Designing a minibinder against the minor tail protein

The binder covers a threonine-rich surface of the minor tail protein: a beta strand, the loops at either end of it, and a few charged side chains nearby. The strand offers both backbone groups for hydrogen bonding and valine and tyrosine side chains for packing.

Target sequence: MANTPKRLNRANATTTQTVVYTVGTGVTTIVTNIVVTNSGSSAATVLIRFGSVPIVPNTPVPANGVFTLDISQVLTEGNTIDVQASSTTVGVHICGVEVTA

Starting binder, 81 residues: SLRMRIRRFMRLVRENIDKLAKGSPAYEEVEAKFNELQEAIAKDFVKDPEKAVEYSQKMNAYLEEGDYAGLLKFLEEIAAQ

The predicted pose of the binder on its target:
């Protein structure tokens, strides 16, 4: 059994829905932290889905704002993380651990 | 099959290419089908998840820019393999 800490995403968001991470064969991923930033001068929104279900549901991020989630969410083979924001000024950082047998 | 899904989506884009202003009904339909295709590609590539992400990022770069010719060419490359 191996537990590998991993950066699952670090990028500015797109305004279209983009898959940023997929759980591969034989992997169980535990997502442990999300940080969302907005470096823009206007408020924005962000949508983050785990396995096509929102965990951050079109949530507002104030100008120059930041919020964080400390979580323990399990994703299994074939599950995706996708991200969409109203502005490319939104930065999305997602970390977790990949567990392999 | 993933290849058939890709080619069906490509046909949708070609048939509507002159109507794809963002916010239009045609664009909204294309975007919905694009998201479905993106998820199908990701699930098909469980043996190579980094490639699934790469494909999603490249597809979205074309869509963000409104570069439909680039999107179609890239999808044809995916469908060929």
């Amino acid at each position: 059994m191996a537990n590998t800490p991993k950066r699952l995403n670090r990028a500015n968001a797109t305004t279209t829905q983009t898959v940023v991470y997929t759980v591969g064969t034989g992997v169980t991923t535990i997502v442990t932290n999300i940080v969302v930033t907005n470096s823009g001068s206007s408020a924005a929104t962000v949508l983050i889905r785990f396995g096509s279900v929102p965990i951050v549901p079109n949530t507002p991020v104030p100008a120059n704002g930041v919020f964080t989630l400390d979580i323990s969410q399990v994703l299994t083979e074939g599950n995706t993380i996708d991200v969409q924001a109203s502005s490319t000024t939104v930065g999305v950082h997602i970390c977790g651990v990949e567990v392999t047998a | 099959s993933l290849r058939m899904r890709i080619r069906r989506f490509m046909r949708l884009v070609r048939e509507n290419i002159d109507k794809l202003a963002k916010g239009s009904p045609a664009y909204e339909e294309v975007e919905a089908k694009f998201n479905e295709l993106q998820e199908a590609i990701a699930k098909d590539f469980v043996k190579d998840p980094e490639k699934a992400v790469e494909y999603s990022q490249k597809m979205n770069a074309y869509l963000e820019e409104g570069d439909y010719a680039g999107l179609l060419k890239f999808l044809e490359e995916i469908a060929a393999q």

The binder meets this surface with helix 2, helix 3 and the loop between them. All structures and binding effects here come from computation, and none has been measured. Replacements are always in the binder, and target residues are labelled as such. The starting design serves as the current lead until a variant outranks it.

Round 1. E31K is predicted to be damaging. E31, on helix 2, only grazes target T16 and Q84, and the lysine variant cannot be placed reliably. The charge reversal may be responsible, but such faint contacts explain little.

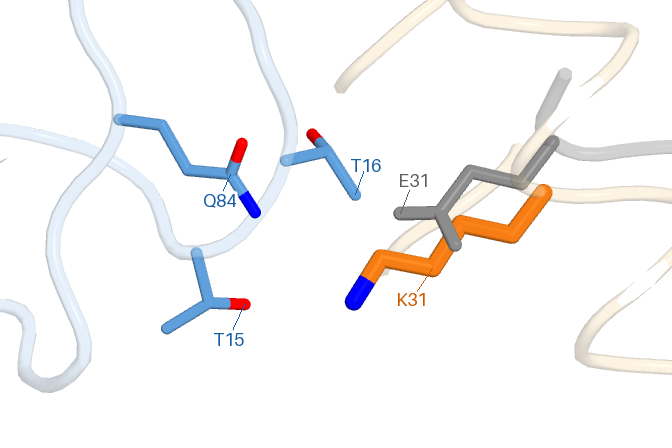
E31K beside target T15, T16 and Q84, with the old side chain gray, the new one orange and target residues blue. Here and below, any dashes link polar atoms that lie close in one sampled model; the description keeps to bonds found in a majority of the models.

Round 2. Q38M with V46I is predicted to destabilize the complex severely. Q38, on helix 2, hydrogen-bonds to the backbone of target Q17 and V19, while loop residue V46 bonds through its backbone to target T25 and rests against target E77. No dependable binding mode emerges for the pair. Methionine lacks glutamine's amide, a plausible cause, though either replacement could be to blame.

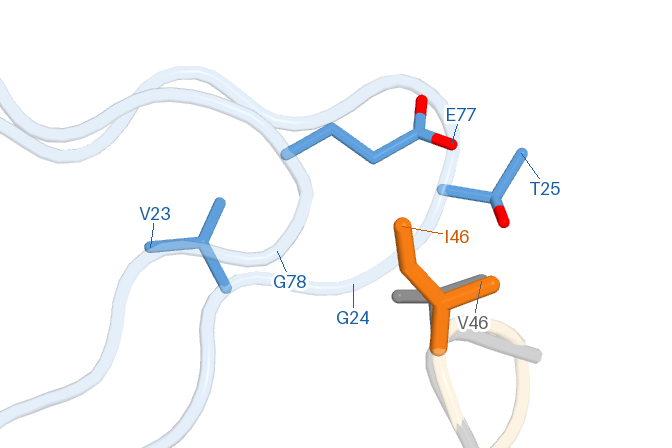
V46I, overlaid on the earlier design's pose, near target G24, T25 and E77.

Round 3. E64G makes the design far less likely to bind, by the model. E64, on helix 3, lies against target T14 and T15, hydrogen-bonding to the latter's side chain and to the backbone of target T15 and T16. With glycine, the binder's position becomes uncertain. Losing the side chain probably costs contacts and may loosen the helix.

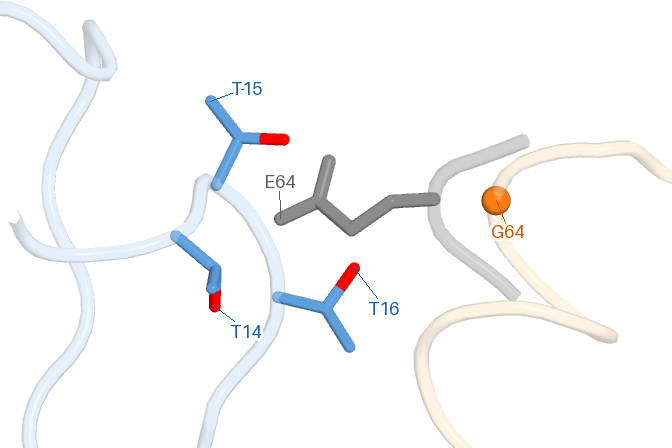
E64G next to target T14, T15 and T16.

Round 4. Together, F34N and S56W are predicted to be very damaging. F34, on helix 2, brushes target Q17, and S56, on helix 3, sits against target V19 and bonds to its backbone. The variant has no convincing fit. Tryptophan may be too bulky so near the strand, but its effect cannot be separated from the loss of phenylalanine.

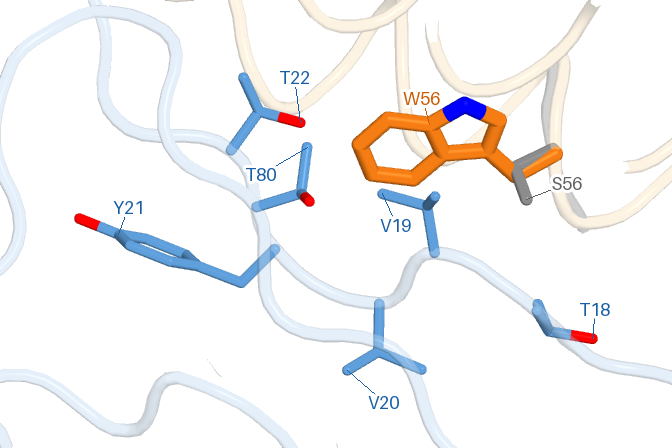
S56W, superimposed on the earlier pose, with target T18 through T22 and T80.

Round 5. V53N is predicted to destabilize the complex. V53, on helix 3, nestles against target V20 and Y21. Asparagine's contacts are unresolved, but a polar amide is probably a poor match for this hydrophobic patch.

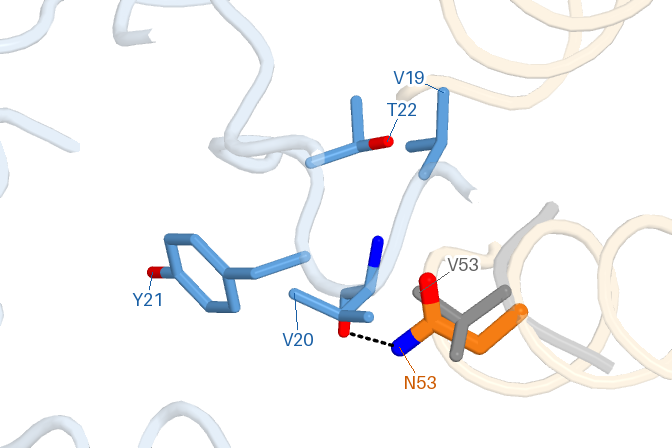
V53N facing target V19, V20, Y21 and T22.

Round 6. The model rates A42T much less likely to bind. A42, on helix 2, makes only glancing contact with target V19, T22 and T80, and the threonine variant finds no clear placement. There may be too little room for a branched side chain.

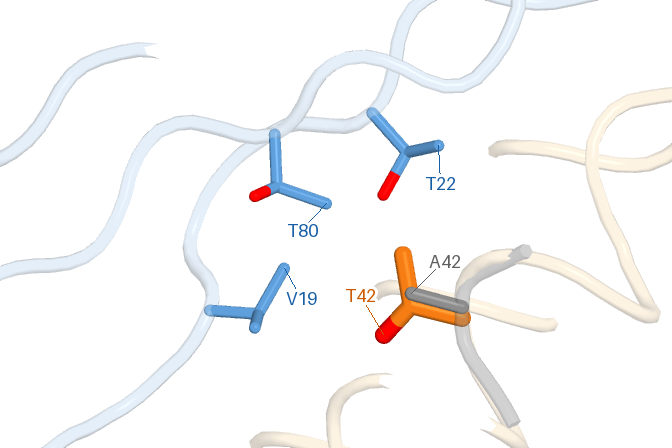
A42T, laid over the earlier pose, near target V19, T22 and T80.

Round 7. Q57R with E64Q is predicted to be advantageous. Position 57, on helix 3, skims target T18 both before and after. Q64 keeps hydrogen bonds to the side chain and backbone of target T15, but loses glutamate's packing and its bond to target T16. These contacts do not explain the gain, although both replacements make the binder more positive. Both carry forward into the current lead.

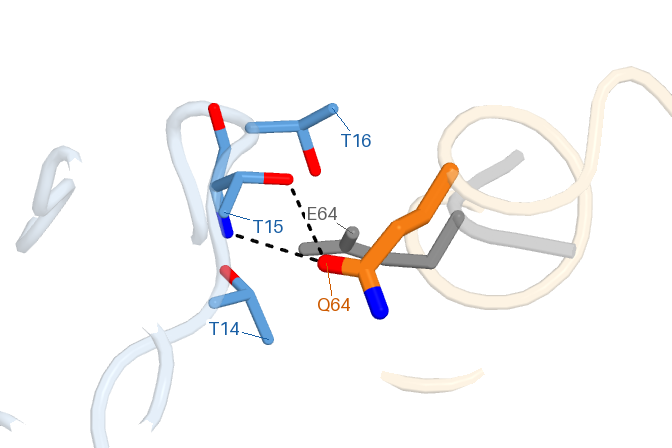
E64Q alongside target T14, T15 and T16.

Round 8. Combining F34M with R57Q is predicted to be highly damaging. F34 and R57 only lightly meet target Q17 and T18, respectively, and the variant's arrangement is uncertain. This pair alone cannot tell us whether arginine matters.

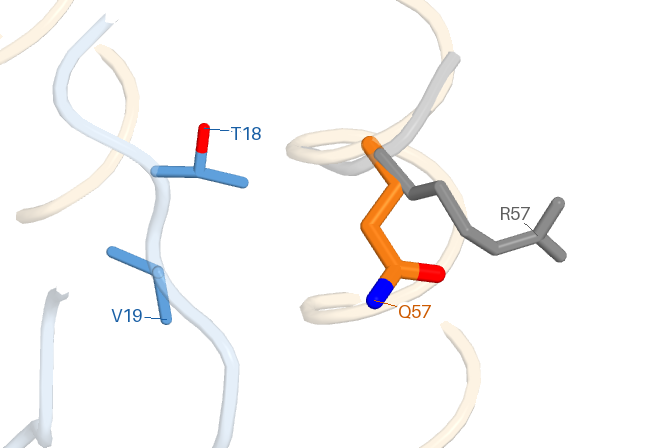
R57Q near target T18 and V19.

Round 9. Q64E is predicted to destabilize the complex greatly. Q64 bonds to target T15, and restoring glutamate leaves no trustworthy interface. This isolates glutamine as important when R57 is present, perhaps because a neutral amide gives up its water more easily than a carboxylate does against an uncharged loop.

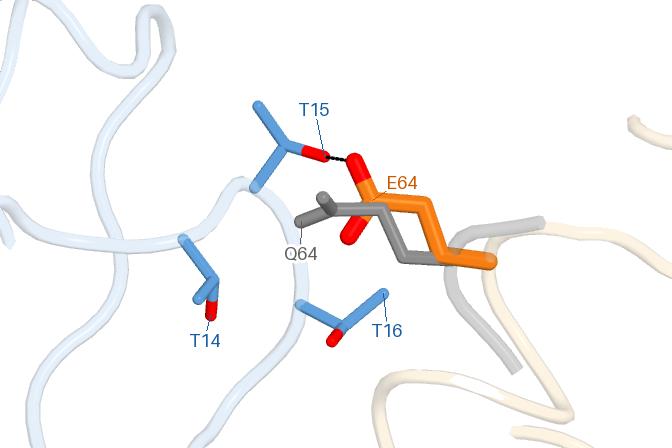
Q64E beside target T14, T15 and T16.

Round 10. With F34M and Q64E, the design is less likely to bind than the current lead, by the model. M34 has no lasting target contact, while E64 retains the bonds to target T15. Elsewhere, N35 gains a hydrogen bond to target R49, and A42 and V46 gain packing against target T22 and T25, respectively. However, Q38 and S56 lose bonds to the target backbone at Q17 and V19, and V46 loses a bond to target T25. Those losses along the strand and loop may outweigh the gains.

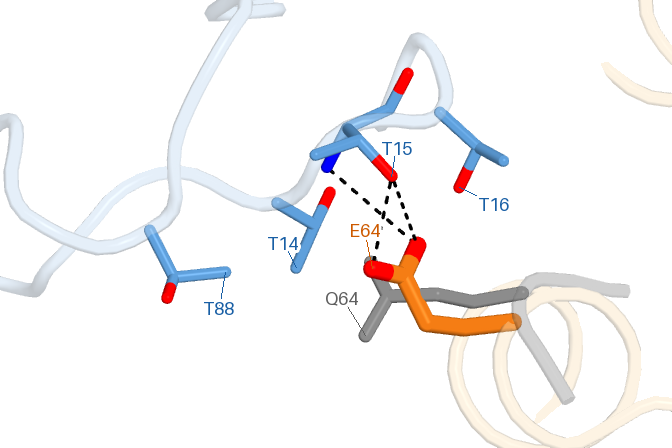
Q64E with target T14, T15, T16 and T88.

Round 11. F34M plus N60H is predicted to be damaging. N60, on helix 3, hydrogen-bonds to target T16 and T18 and to the backbone of target Q17. The new contacts cannot be assigned with confidence. A histidine ring could crowd the strand, but the accompanying methionine confounds that reading.

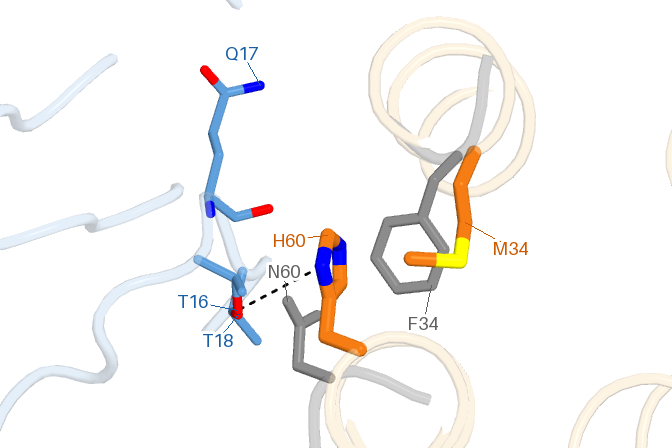
N60H and F34M around target T16, Q17 and T18.

Round 12. F34M alone is predicted to be strongly destabilizing. The variant has no settled placement, which phenylalanine's slight contact with target Q17 does not explain. The ring might instead support the binder's own fold. This replacement could account for round 8, yet rounds 10 and 11 include it and suffer less, so the effects do not simply add.

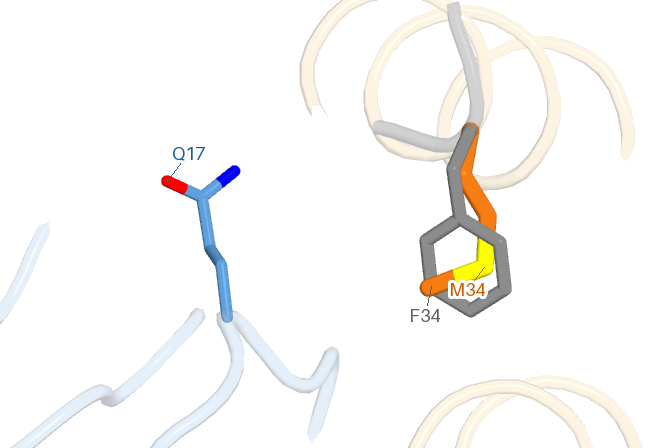
F34M, overlaid on the earlier pose, near target Q17.

Round 13. V46S with P49L leaves the design much less likely to bind, by the model. V46 holds target T25 and E77, while P49, early in helix 3, lies against target T22 and G24. No reliable complex is obtained for the variant. Either replacement could reshape the turn between the helices.

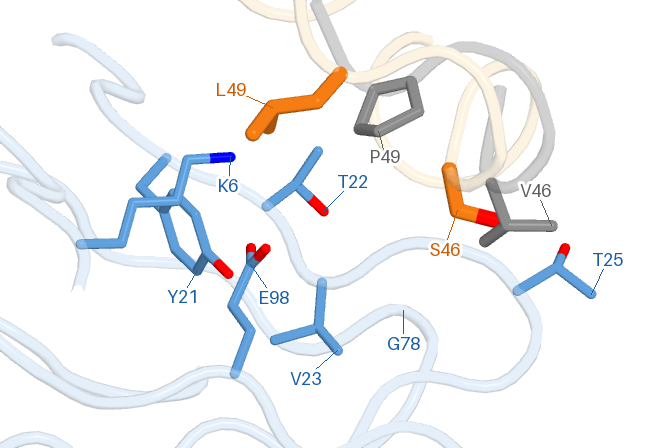
V46S and P49L, superimposed on the earlier pose, near target Y21, T22, V23 and T25.

Round 14. V46A is predicted to be very damaging. Alanine could in principle keep the backbone bonds to target T25, yet the binding mode becomes doubtful. This suggests that valine's side chain matters, through packing against target E77 or by shaping the binder's loop.

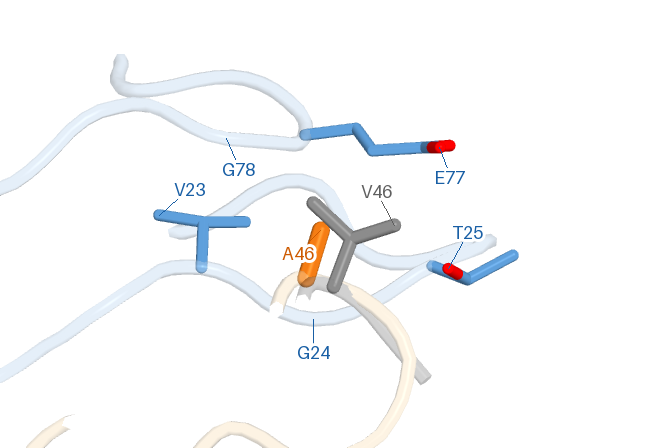
V46A beside target G24, T25 and E77.

Round 15. N60A is predicted to stabilize the complex substantially. Alanine gives up asparagine's hydrogen bonds and simply rests on target T16 and T18. F34 now packs against target T16, N35 bonds to target Q17, and A42 settles onto target T22. E39 is no longer close to the like charge of target D82, although S56 loses its bond to target V19. A smaller side chain probably lets the helices seat better, which also fits the poorer result with histidine. A60 joins the current lead.

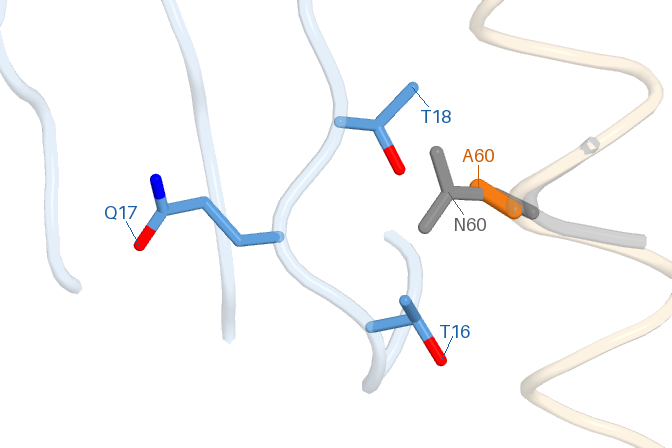
N60A facing target T16, Q17 and T18.

Round 16. V53M is predicted to be severely damaging. Valine's packing against target V20 and Y21 gives way to an ill-defined interface. Taken with V53N, this suggests that the site needs compact shape as well as hydrophobicity.

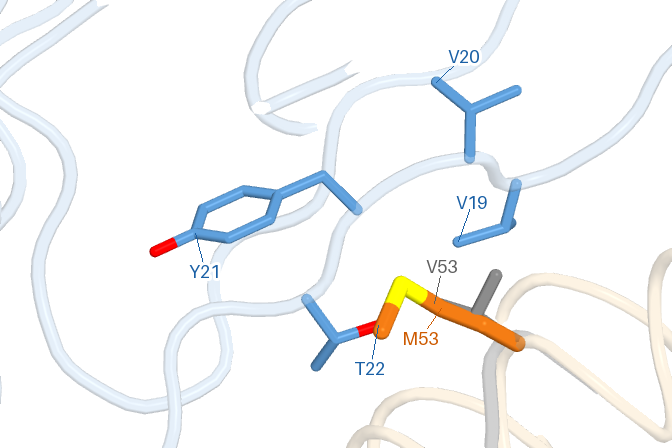
V53M next to target V19, V20, Y21 and T22.

The best design overall comes from round 15 and carries Q57R, N60A and E64Q. By the model, it is far more likely to bind than the start, and its interface is predicted with confidence.

Final binder: SLRMRIRRFMRLVRENIDKLAKGSPAYEEVEAKFNELQEAIAKDFVKDPEKAVEYSRKMAAYLQEGDYAGLLKFLEEIAAQ

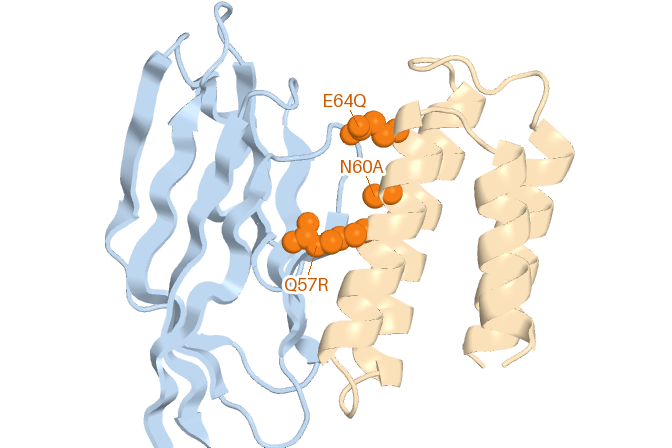
The whole final complex, with the target pale blue, the binder pale orange and side chains that differ from the start as orange spheres.

On helix 3, the predictions favor compact side chains facing the strand: alanine at 60 against target T16 and T18, valine at 53 against target V20 and Y21, and probably a small residue at 56. Neutral glutamine is preferred at 64, bonding to target T15, with L63 resting on target T16. R57 reaches target N9 and V20 in the final model, though its own contribution is never isolated.

On helix 2, they favor keeping phenylalanine at 34, alanine at 42 and glutamate at 31, which ends up bonded to target Q84. Q38 supplies an amide for the target's backbone, and E39 forms a salt bridge with target R49. At the turn, V46 and P49 cover the stretch from target T22 to T25.

The predictions argue against added bulk near the strand, a polar or long side chain at 53, glycine or a negative charge at 64, lysine at 31, and trimming V46. Close fit appears to matter more than extra hydrogen bonds at 60, and even residues that hardly reach the target can be costly to replace.